The starting design is a nanobody (VHH) of 123 residues, modelled against a bacterial plasmid stabilization system protein. Nothing here has been assayed: the structures and all effects on binding are a model's predictions.

Target sequence: MRLSFTNRFVKAYKKLPRQIREATDKQLGLLLSDPNHPSLNMKKMQGVPDIWEARVTKSYRFTFQIDDEVYTLRNIGPHDILEKP

Starting design: EVQLVESGGGVVQPGRSLRLSCAASGFFLILYTMHWVRQAPGKGLEWIGNIIDDGSTKYNPSLKSLVTISRDDSTNTLYLQMNSLRAEDTAIYYCARDEDPDNPSSNGEYDYWGKGTLVTVSS

Predicted structure:
């Protein structure tokens, strides 16, 4: 599996507080090495086609798509980003 | 843990080319502004250039024609290509991560550094 970074994700990542960026780096590493790790709490989203969400911290999430061997990272931020995944 | 490891240094003859590598772990290079910096014996740090998230590069004007910075996102590795090497290019070469993700012309402070790789240009 590989990561593909969208411009939207990169822009959102750069606006995160430093400690959330560090937590995100850790969670992206887990997505690649152990996608079943409980801290990811990875779920397929309802109401949107083929979009997944995962946990960064209590209050922060990221969204992605899975195609072939690629995780395409879409958005990251506070919980309300799930309204625009 | 965040780690940067430079490699590819050594003794080279003047006029030759050399490619340095910087392997990153604990973060993804594409999410940060990354810099190459060098320090010649007995001198201060000299900025070589940077690469930002979209792959755009900026260079020190005095080195612009001699160097190229690139990034391989699949291996999370940063590169410095140096051409037409001269004795004055003898230095320890470092890769470093910018602390400010939003401003490539920030205060120039870098939060993580590699330990450096020595390049010696000698006839």
């Amino acid at each position: 599996m590989r990561l593909s970074f969208t411009n939207r994700f990169v822009k959102a990542y750069k606006k995160l507080p430093r400690q959330i960026r560090e937590a995100t780096d850790k969670q992206l590493g887990l997505l690649l090495s152990d996608p079943n790790h409980p801290s990811l709490n990875m779920k397929k989203m309802q109401g949107v086609p083929d979009i997944w969400e995962a946990r960064v911290t209590k209050s922060y999430r990221f969204t992605f798509q899975i195609d072939d061997e690629v995780y395409t990272l879409r958005n990251i931020g506070p919980h309300d980003i799930l309204e625009k995944p | 843990e965040v780690q940067l490891v430079e490699s590819g240094g050594g003794v080279v003859q003047p006029g030759r080319s050399l490619r340095l590598s910087c392997a990153a772990s604990g973060f993804f290079l594409i999410l940060y502004t990354m810099h190459w910096v060098r320090q010649a014996p007995g001198k201060g740090l000299e900025w070589i250039g940077n690469i930002i998230d979209d792959g755009s590069t900026k260079y020190n004007p005095s080195l612009k024609s001699l160097v190229t910075i690139s990034r391989d996102d699949s291996t999370n590795t940063l590169y410095l290509q140096m051409n037409s090497l001269r004795a004055e290019d003898t230095a320890i070469y470092y890769c470093a991560r910018d602390e400010d993700p939003d401003n490539p012309s920030s205060n120039g402070e870098y939060d993580y550094w590699g330990k450096g790789t020595l390049v010696t240009v000698s006839s």

Residues are numbered sequentially along each chain, not by an antibody scheme. The binder's CDR1 loop lies on a hydrophobic patch formed by strand and helix residues of the target. Binder Phe28 rests against target Leu3, Phe5, Leu28 and Leu32, binder Ile30 against target Phe5, and binder Leu31 against target Phe5, Phe9 and Tyr13. Binder Tyr32 hydrogen bonds to target Tyr13 and Asp25.

Beside this patch the target is positively charged. Its Lys14 pairs with Asp53 of the binder's CDR2, and its Arg18 with Asp111 of CDR3, while binder Pro101 lies against target Lys14 and Arg21. Each variant is made from, and compared with, the parent sequence, meaning the best design so far.

## Variant 1: Phe27Ala/Pro101Gln

Binder Phe27 only grazes target Asp25. Pro101 contacts target Lys14 and Arg21 and makes a backbone hydrogen bond to the lysine. With both replaced, predicted affinity decreases sharply. The complex cannot be modelled reliably. Losing proline may loosen CDR3, but the two changes are not separated.

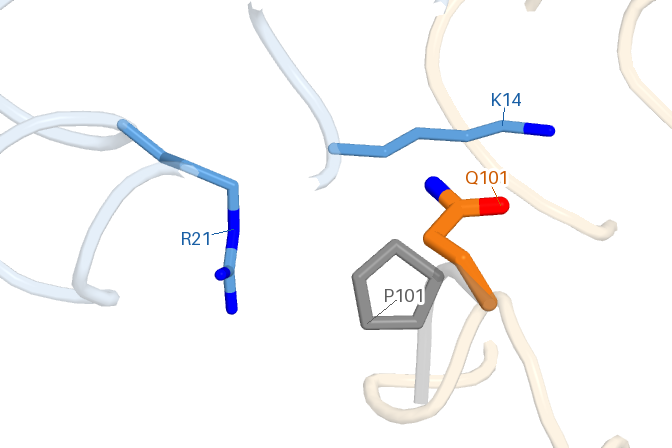
Pro101Gln near target Lys14 and Arg21, with the old side chain gray, the new one orange and target residues blue. Dashes in these pictures mark polar contacts in a single prediction; the text counts only contacts that most of the models share.

## Variant 2: Leu31Tyr/Asp111Leu

Binder Leu31 sits among target Phe5, Phe9 and Tyr13, and Asp111 forms a salt bridge with target Arg18. This variant is expected to be a much weaker binder. Its placement is uncertain. Tyrosine may be too bulky for the aromatic pocket, and leucine cannot form a salt bridge.

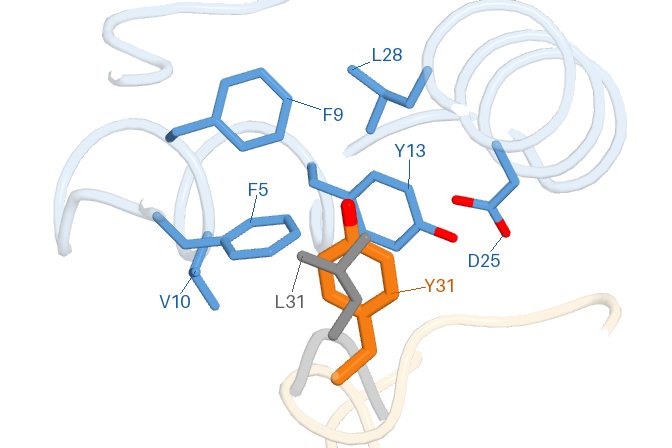
Leu31Tyr among target Phe5, Phe9, Val10, Tyr13, Asp25 and Leu28.

## Variant 3: Phe28Trp/Arg97Lys

Binder Phe28 covers target Leu3, Phe5, Leu28 and Leu32, while Arg97 in CDR3 lies near the similarly charged target Arg18. Predicted affinity is lower. The tryptophan keeps the same partners, the lysine makes no lasting contact, and binder Glu99 gains a salt bridge to target Arg18. However, binder Leu31 loses touch with target Phe9, so the larger ring may disturb nearby packing.

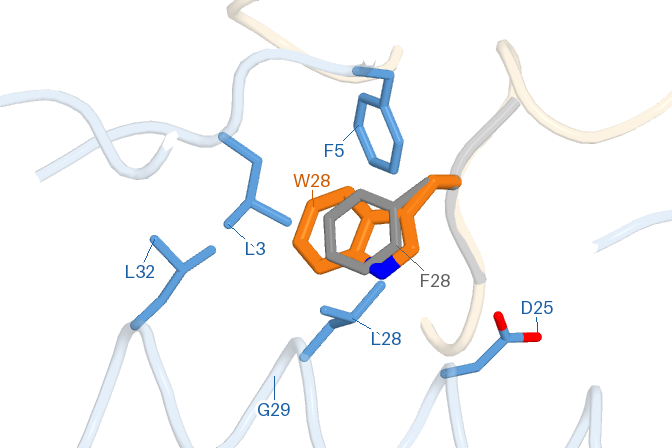
Phe28Trp with target Leu3, Phe5, Asp25, Leu28, Gly29 and Leu32.

## Variant 4: Ile30Phe/Tyr112Asp

Binder Ile30 leans on target Phe5, and Tyr112 in CDR3 just brushes target Arg18. The result is a large decrease in predicted affinity. No dependable binding geometry emerges. A ring at position 30 might crowd the interface, though either change could be responsible.

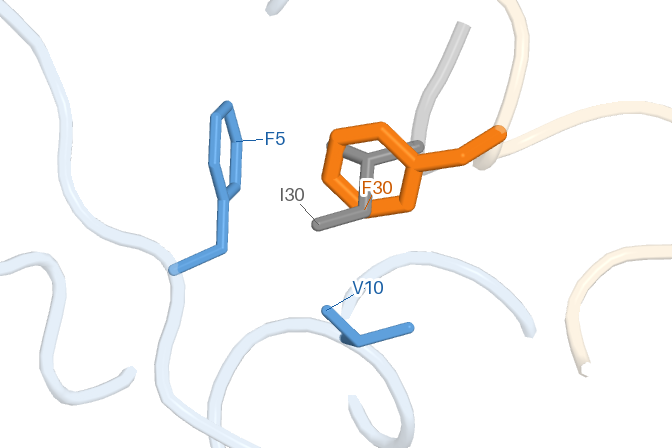
Ile30Phe beside target Phe5 and Val10.

## Variant 5: Phe27Lys

This single change replaces the CDR1 ring that lightly touches target Asp25. Predicted affinity decreases. Lysine near aspartate looks attractive, yet the binder can no longer be placed with confidence. The phenylalanine may help shape CDR1, which would also fit the result for the variant carrying alanine here.

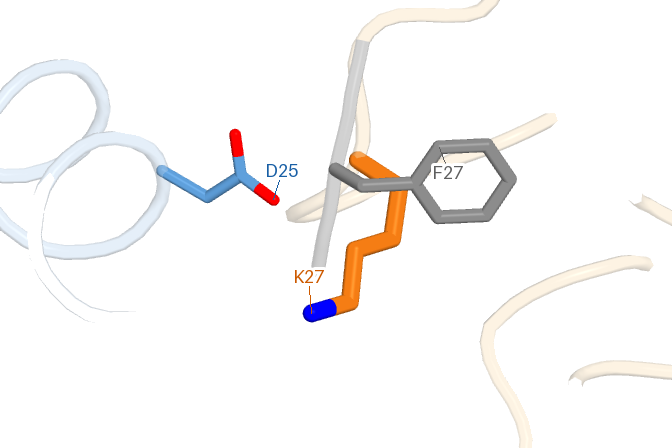
Phe27Lys beside target Asp25.

## Variant 6: Leu31Asp

Aspartate replaces the binder leucine that contacts target Phe5, Phe9 and Tyr13. Predicted affinity is far lower. There is no trustworthy complex to inspect. The two side chains are similar in size, so the likely cost is stripping water from a charge to bury it among aromatic rings.

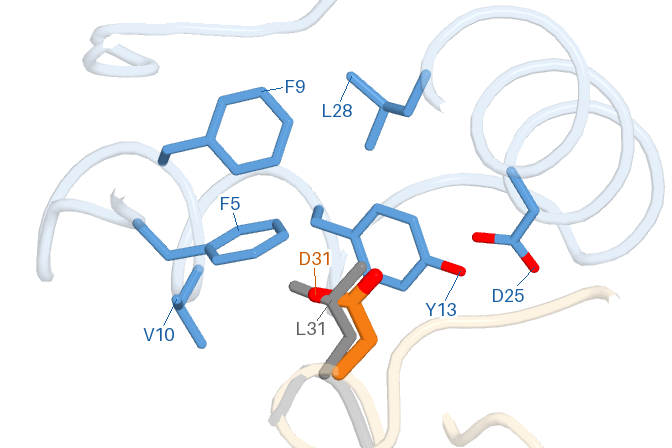
Leu31Asp, overlaid on the parent's pose, with target Phe5, Phe9, Val10, Tyr13, Asp25 and Leu28.

## Variant 7: Leu31Asp/Asp111Ser

The same change in the aromatic pocket now comes with serine at binder Asp111, the partner of target Arg18. A much weaker binder is expected, again without a reliable pose. Leu31Asp alone gives a large loss, so little can be learned about position 111.

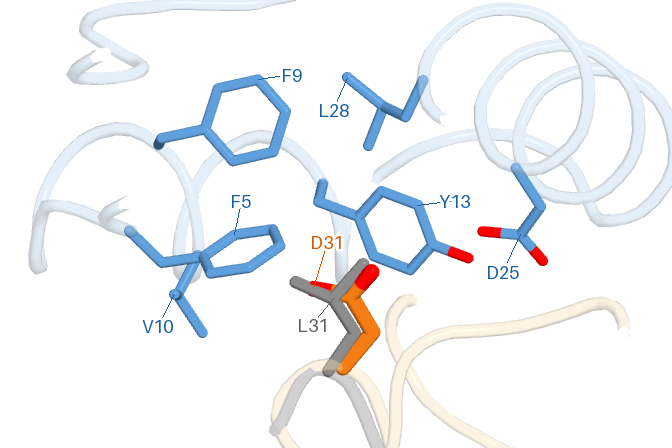
Leu31Asp of this variant, superimposed on the parent's pose, with target Phe5, Phe9, Val10, Tyr13, Asp25 and Leu28.

## Variant 8: Thr33Ser

Binder Thr33, in CDR1, has no consistent contact with the target. Predicted affinity is essentially unchanged. Serine makes no such contact either, so the lost methyl group seems unimportant. The starting design remains the parent sequence.

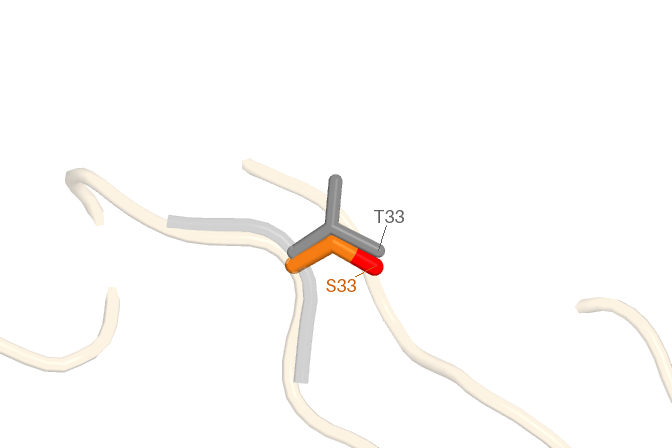
Thr33Ser, with no target residue close enough to draw.

## Variant 9: Tyr32Gln/Ser106Pro

Binder Tyr32 lies against target Tyr13 and hydrogen bonds to it and to target Asp25. Ser106, in CDR3, has no regular target partner. Predicted affinity increases greatly, and both changes enter the parent sequence.

Gln32 keeps only the hydrogen bond to target Tyr13, but CDR3 gains contacts: a backbone hydrogen bond between binder Glu99 and target Arg21, and a salt bridge between binder Asp102 and target Lys15. The slimmer glutamine may let CDR3 approach, or proline may stiffen that loop in a useful shape. Neither change is tested alone.

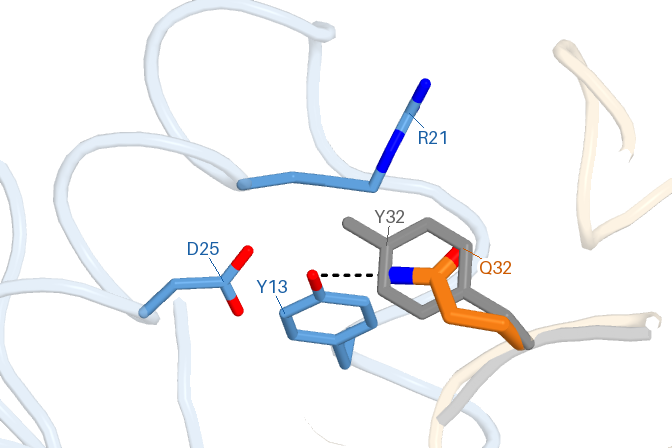
Tyr32Gln with target Tyr13, Arg21 and Asp25.

## Variant 10: Phe28Glu/Asp111Asn

Binder Phe28 lies on target Leu3, Phe5, Leu28 and Leu32, and Asp111 pairs with target Arg18. Changing both decreases predicted affinity steeply. No convincing complex forms in the model. Glutamate is probably a poor match for so oily a surface, and asparagine also gives up a charge pair.

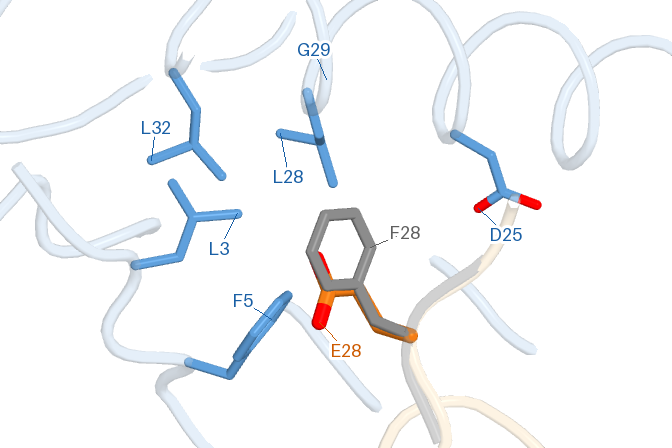
Phe28Glu, overlaid on the parent's pose, with target Leu3, Phe5, Asp25, Leu28, Gly29 and Leu32.

## Variant 11: Glu109Ile

Binder Glu109, in CDR3, makes no persistent contact with the target. Predicted affinity is higher with isoleucine, and the change is carried forward. The new side chain does not engage the target either, so contacts do not explain the gain. An effect on the loop's shape is possible.

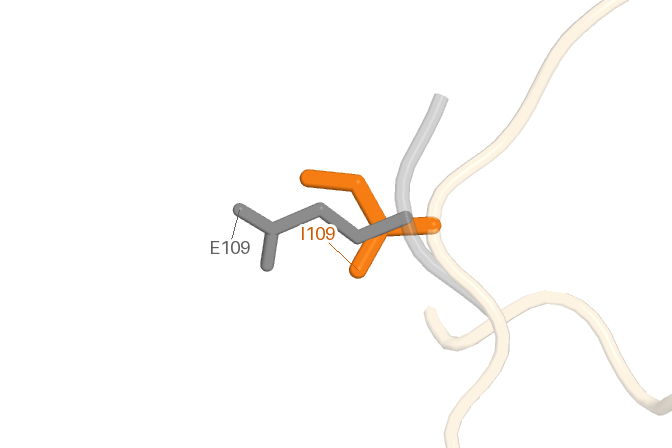
Glu109Ile, with no target residue near enough to show.

## Variant 12: Leu31Phe/Asp53Gly

In the current parent sequence, Leu31 touches target Val10 as well as Phe5, Phe9 and Tyr13. Binder Asp53 touches target Val10 and forms a salt bridge with target Lys14. Predicted affinity is much lower.

Phe31 keeps the leucine's partners, while Gly53 loses those of the aspartate. Binder Phe28 now reaches target Asp25, and binder Arg97 is no longer near target Arg18. Binder Gln32 loses its hydrogen bond to target Tyr13, and Pro101 its packing against target Lys14. The larger ring may shift the binder, though glycine could contribute too.

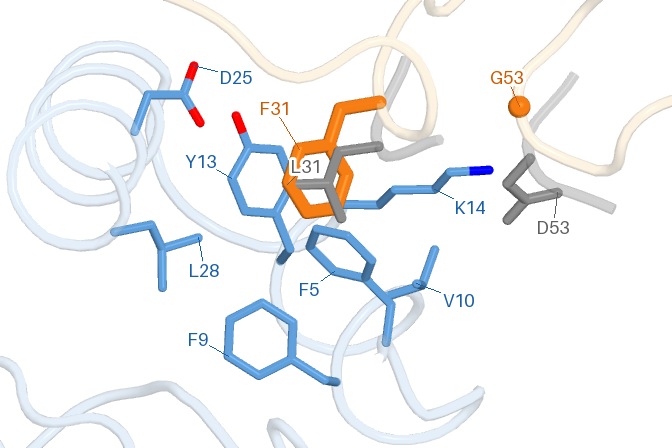
Leu31Phe/Asp53Gly with target Phe5, Phe9, Val10, Tyr13, Lys14, Asp25 and Leu28.

## Variant 13: Leu31Trp

Tryptophan takes the place of the binder leucine nestled among target Phe5, Phe9, Val10 and Tyr13. The variant is expected to be a far weaker binder. Its position on the target is unresolved. The pocket probably cannot hold so large a side chain, even a hydrophobic one.

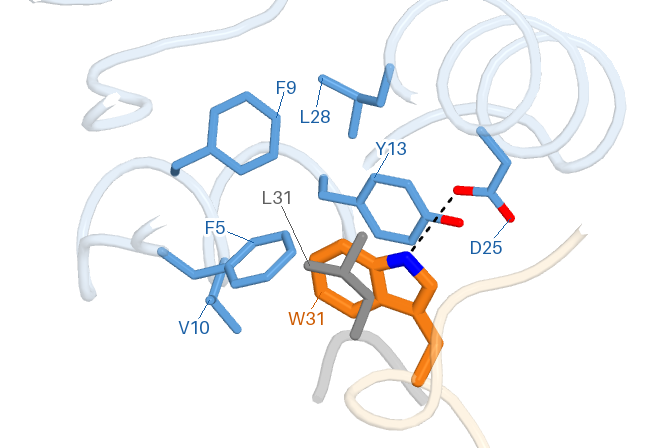
Leu31Trp among target Phe5, Phe9, Val10, Tyr13, Asp25 and Leu28.

## Variant 14: Phe28Ile/Asp53Ile

Binder Phe28 spans target Leu3, Phe5, Leu28 and Leu32, while Asp53 meets target Val10 and Lys14. With isoleucine at both, predicted affinity decreases greatly. The model settles on no clear arrangement. Isoleucine may cover the patch less well than a flat ring, and it offers the lysine no polar partner.

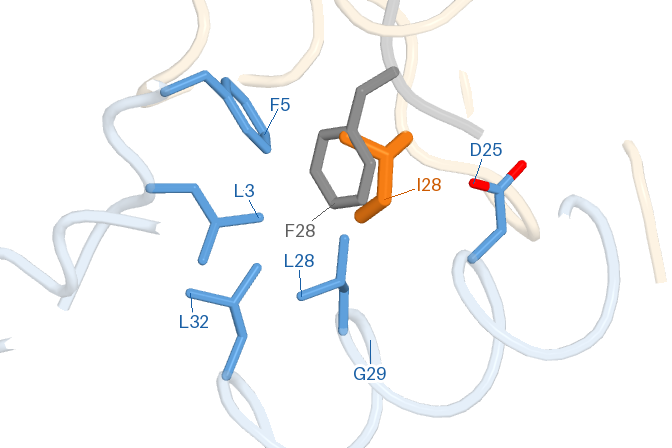
Phe28Ile with target Leu3, Phe5, Asp25, Leu28, Gly29 and Leu32.

## Variant 15: Leu31Ile

Binder Leu31, in contact with target Phe5, Phe9, Val10 and Tyr13, is exchanged for its isomer. Predicted affinity is far lower. Isoleucine still touches target Phe5 and Tyr13 but misses Phe9 and Val10. It branches closer to the backbone, which suggests that this pocket selects for shape as well as size.

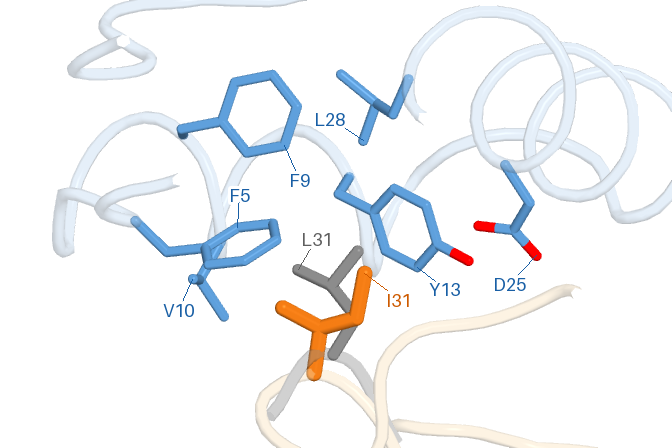
Leu31Ile among target Phe5, Phe9, Val10, Tyr13, Asp25 and Leu28.

## Variant 16: Gln32Arg/Asp53Ser

Binder Gln32 hydrogen bonds to target Tyr13, and Asp53 contacts target Val10 and pairs with target Lys14. Predicted affinity increases, and both changes are kept.

Ser53 hydrogen bonds to target Lys14, while Arg32 loses the glutamine's hydrogen bond and lies near another positive charge, target Arg21. Target Arg18 is no longer close to binder Arg97, but it also loses its packing and salt bridge with binder Asp111. These contacts do not readily explain the gain, and neither change can be credited alone.

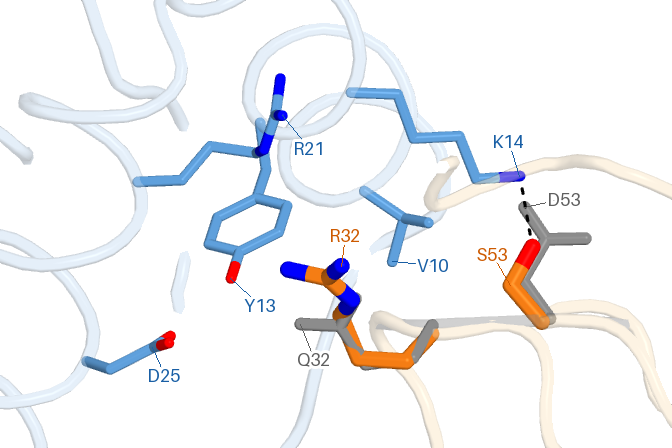
Gln32Arg/Asp53Ser with target Val10, Tyr13, Lys14, Arg21 and Asp25.

## The resulting design

Variant 16 is the best overall, with far higher predicted affinity than the start and a confidently modelled interface. It carries Tyr32Arg/Asp53Ser/Ser106Pro/Glu109Ile.

Final sequence: EVQLVESGGGVVQPGRSLRLSCAASGFFLILRTMHWVRQAPGKGLEWIGNIISDGSTKYNPSLKSLVTISRDDSTNTLYLQMNSLRAEDTAIYYCARDEDPDNPSPNGIYDYWGKGTLVTVSS

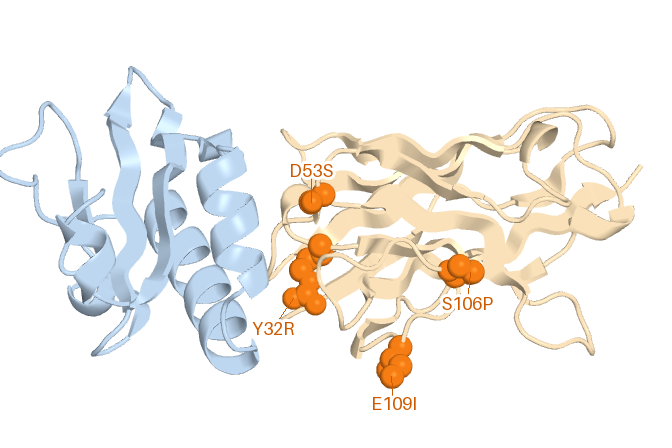
The whole final complex, with the target pale blue, the binder pale orange and side chains that differ from the start as orange spheres.

The predictions favor a binder whose CDR1 fits the hydrophobic patch closely. Binder Phe28 covers target Leu3, Phe5, Leu28 and Leu32, with Ile30 on target Phe5 and Leu31 among target Phe5, Phe9, Val10 and Tyr13. The case for leucine is clearest, since charge, bulk and altered branching each lower predicted affinity greatly on their own. Binder Phe27 is also favored over lysine. Phe28 and Ile30 look worth keeping, although they are only replaced alongside other changes.

Around that core, the predictions favor polar partners for target Lys14, supplied in the final design by binder Ser53 and a salt bridge from Asp102, with Pro101 resting against target Lys14 and Arg21. Predicted gains come in variants with a flexible polar side chain at binder position 32 or with CDR3 changes away from direct contact, and the starting salt bridges need not all survive. Those are the places to explore, while avoiding charged, larger or differently branched side chains in the hydrophobic core.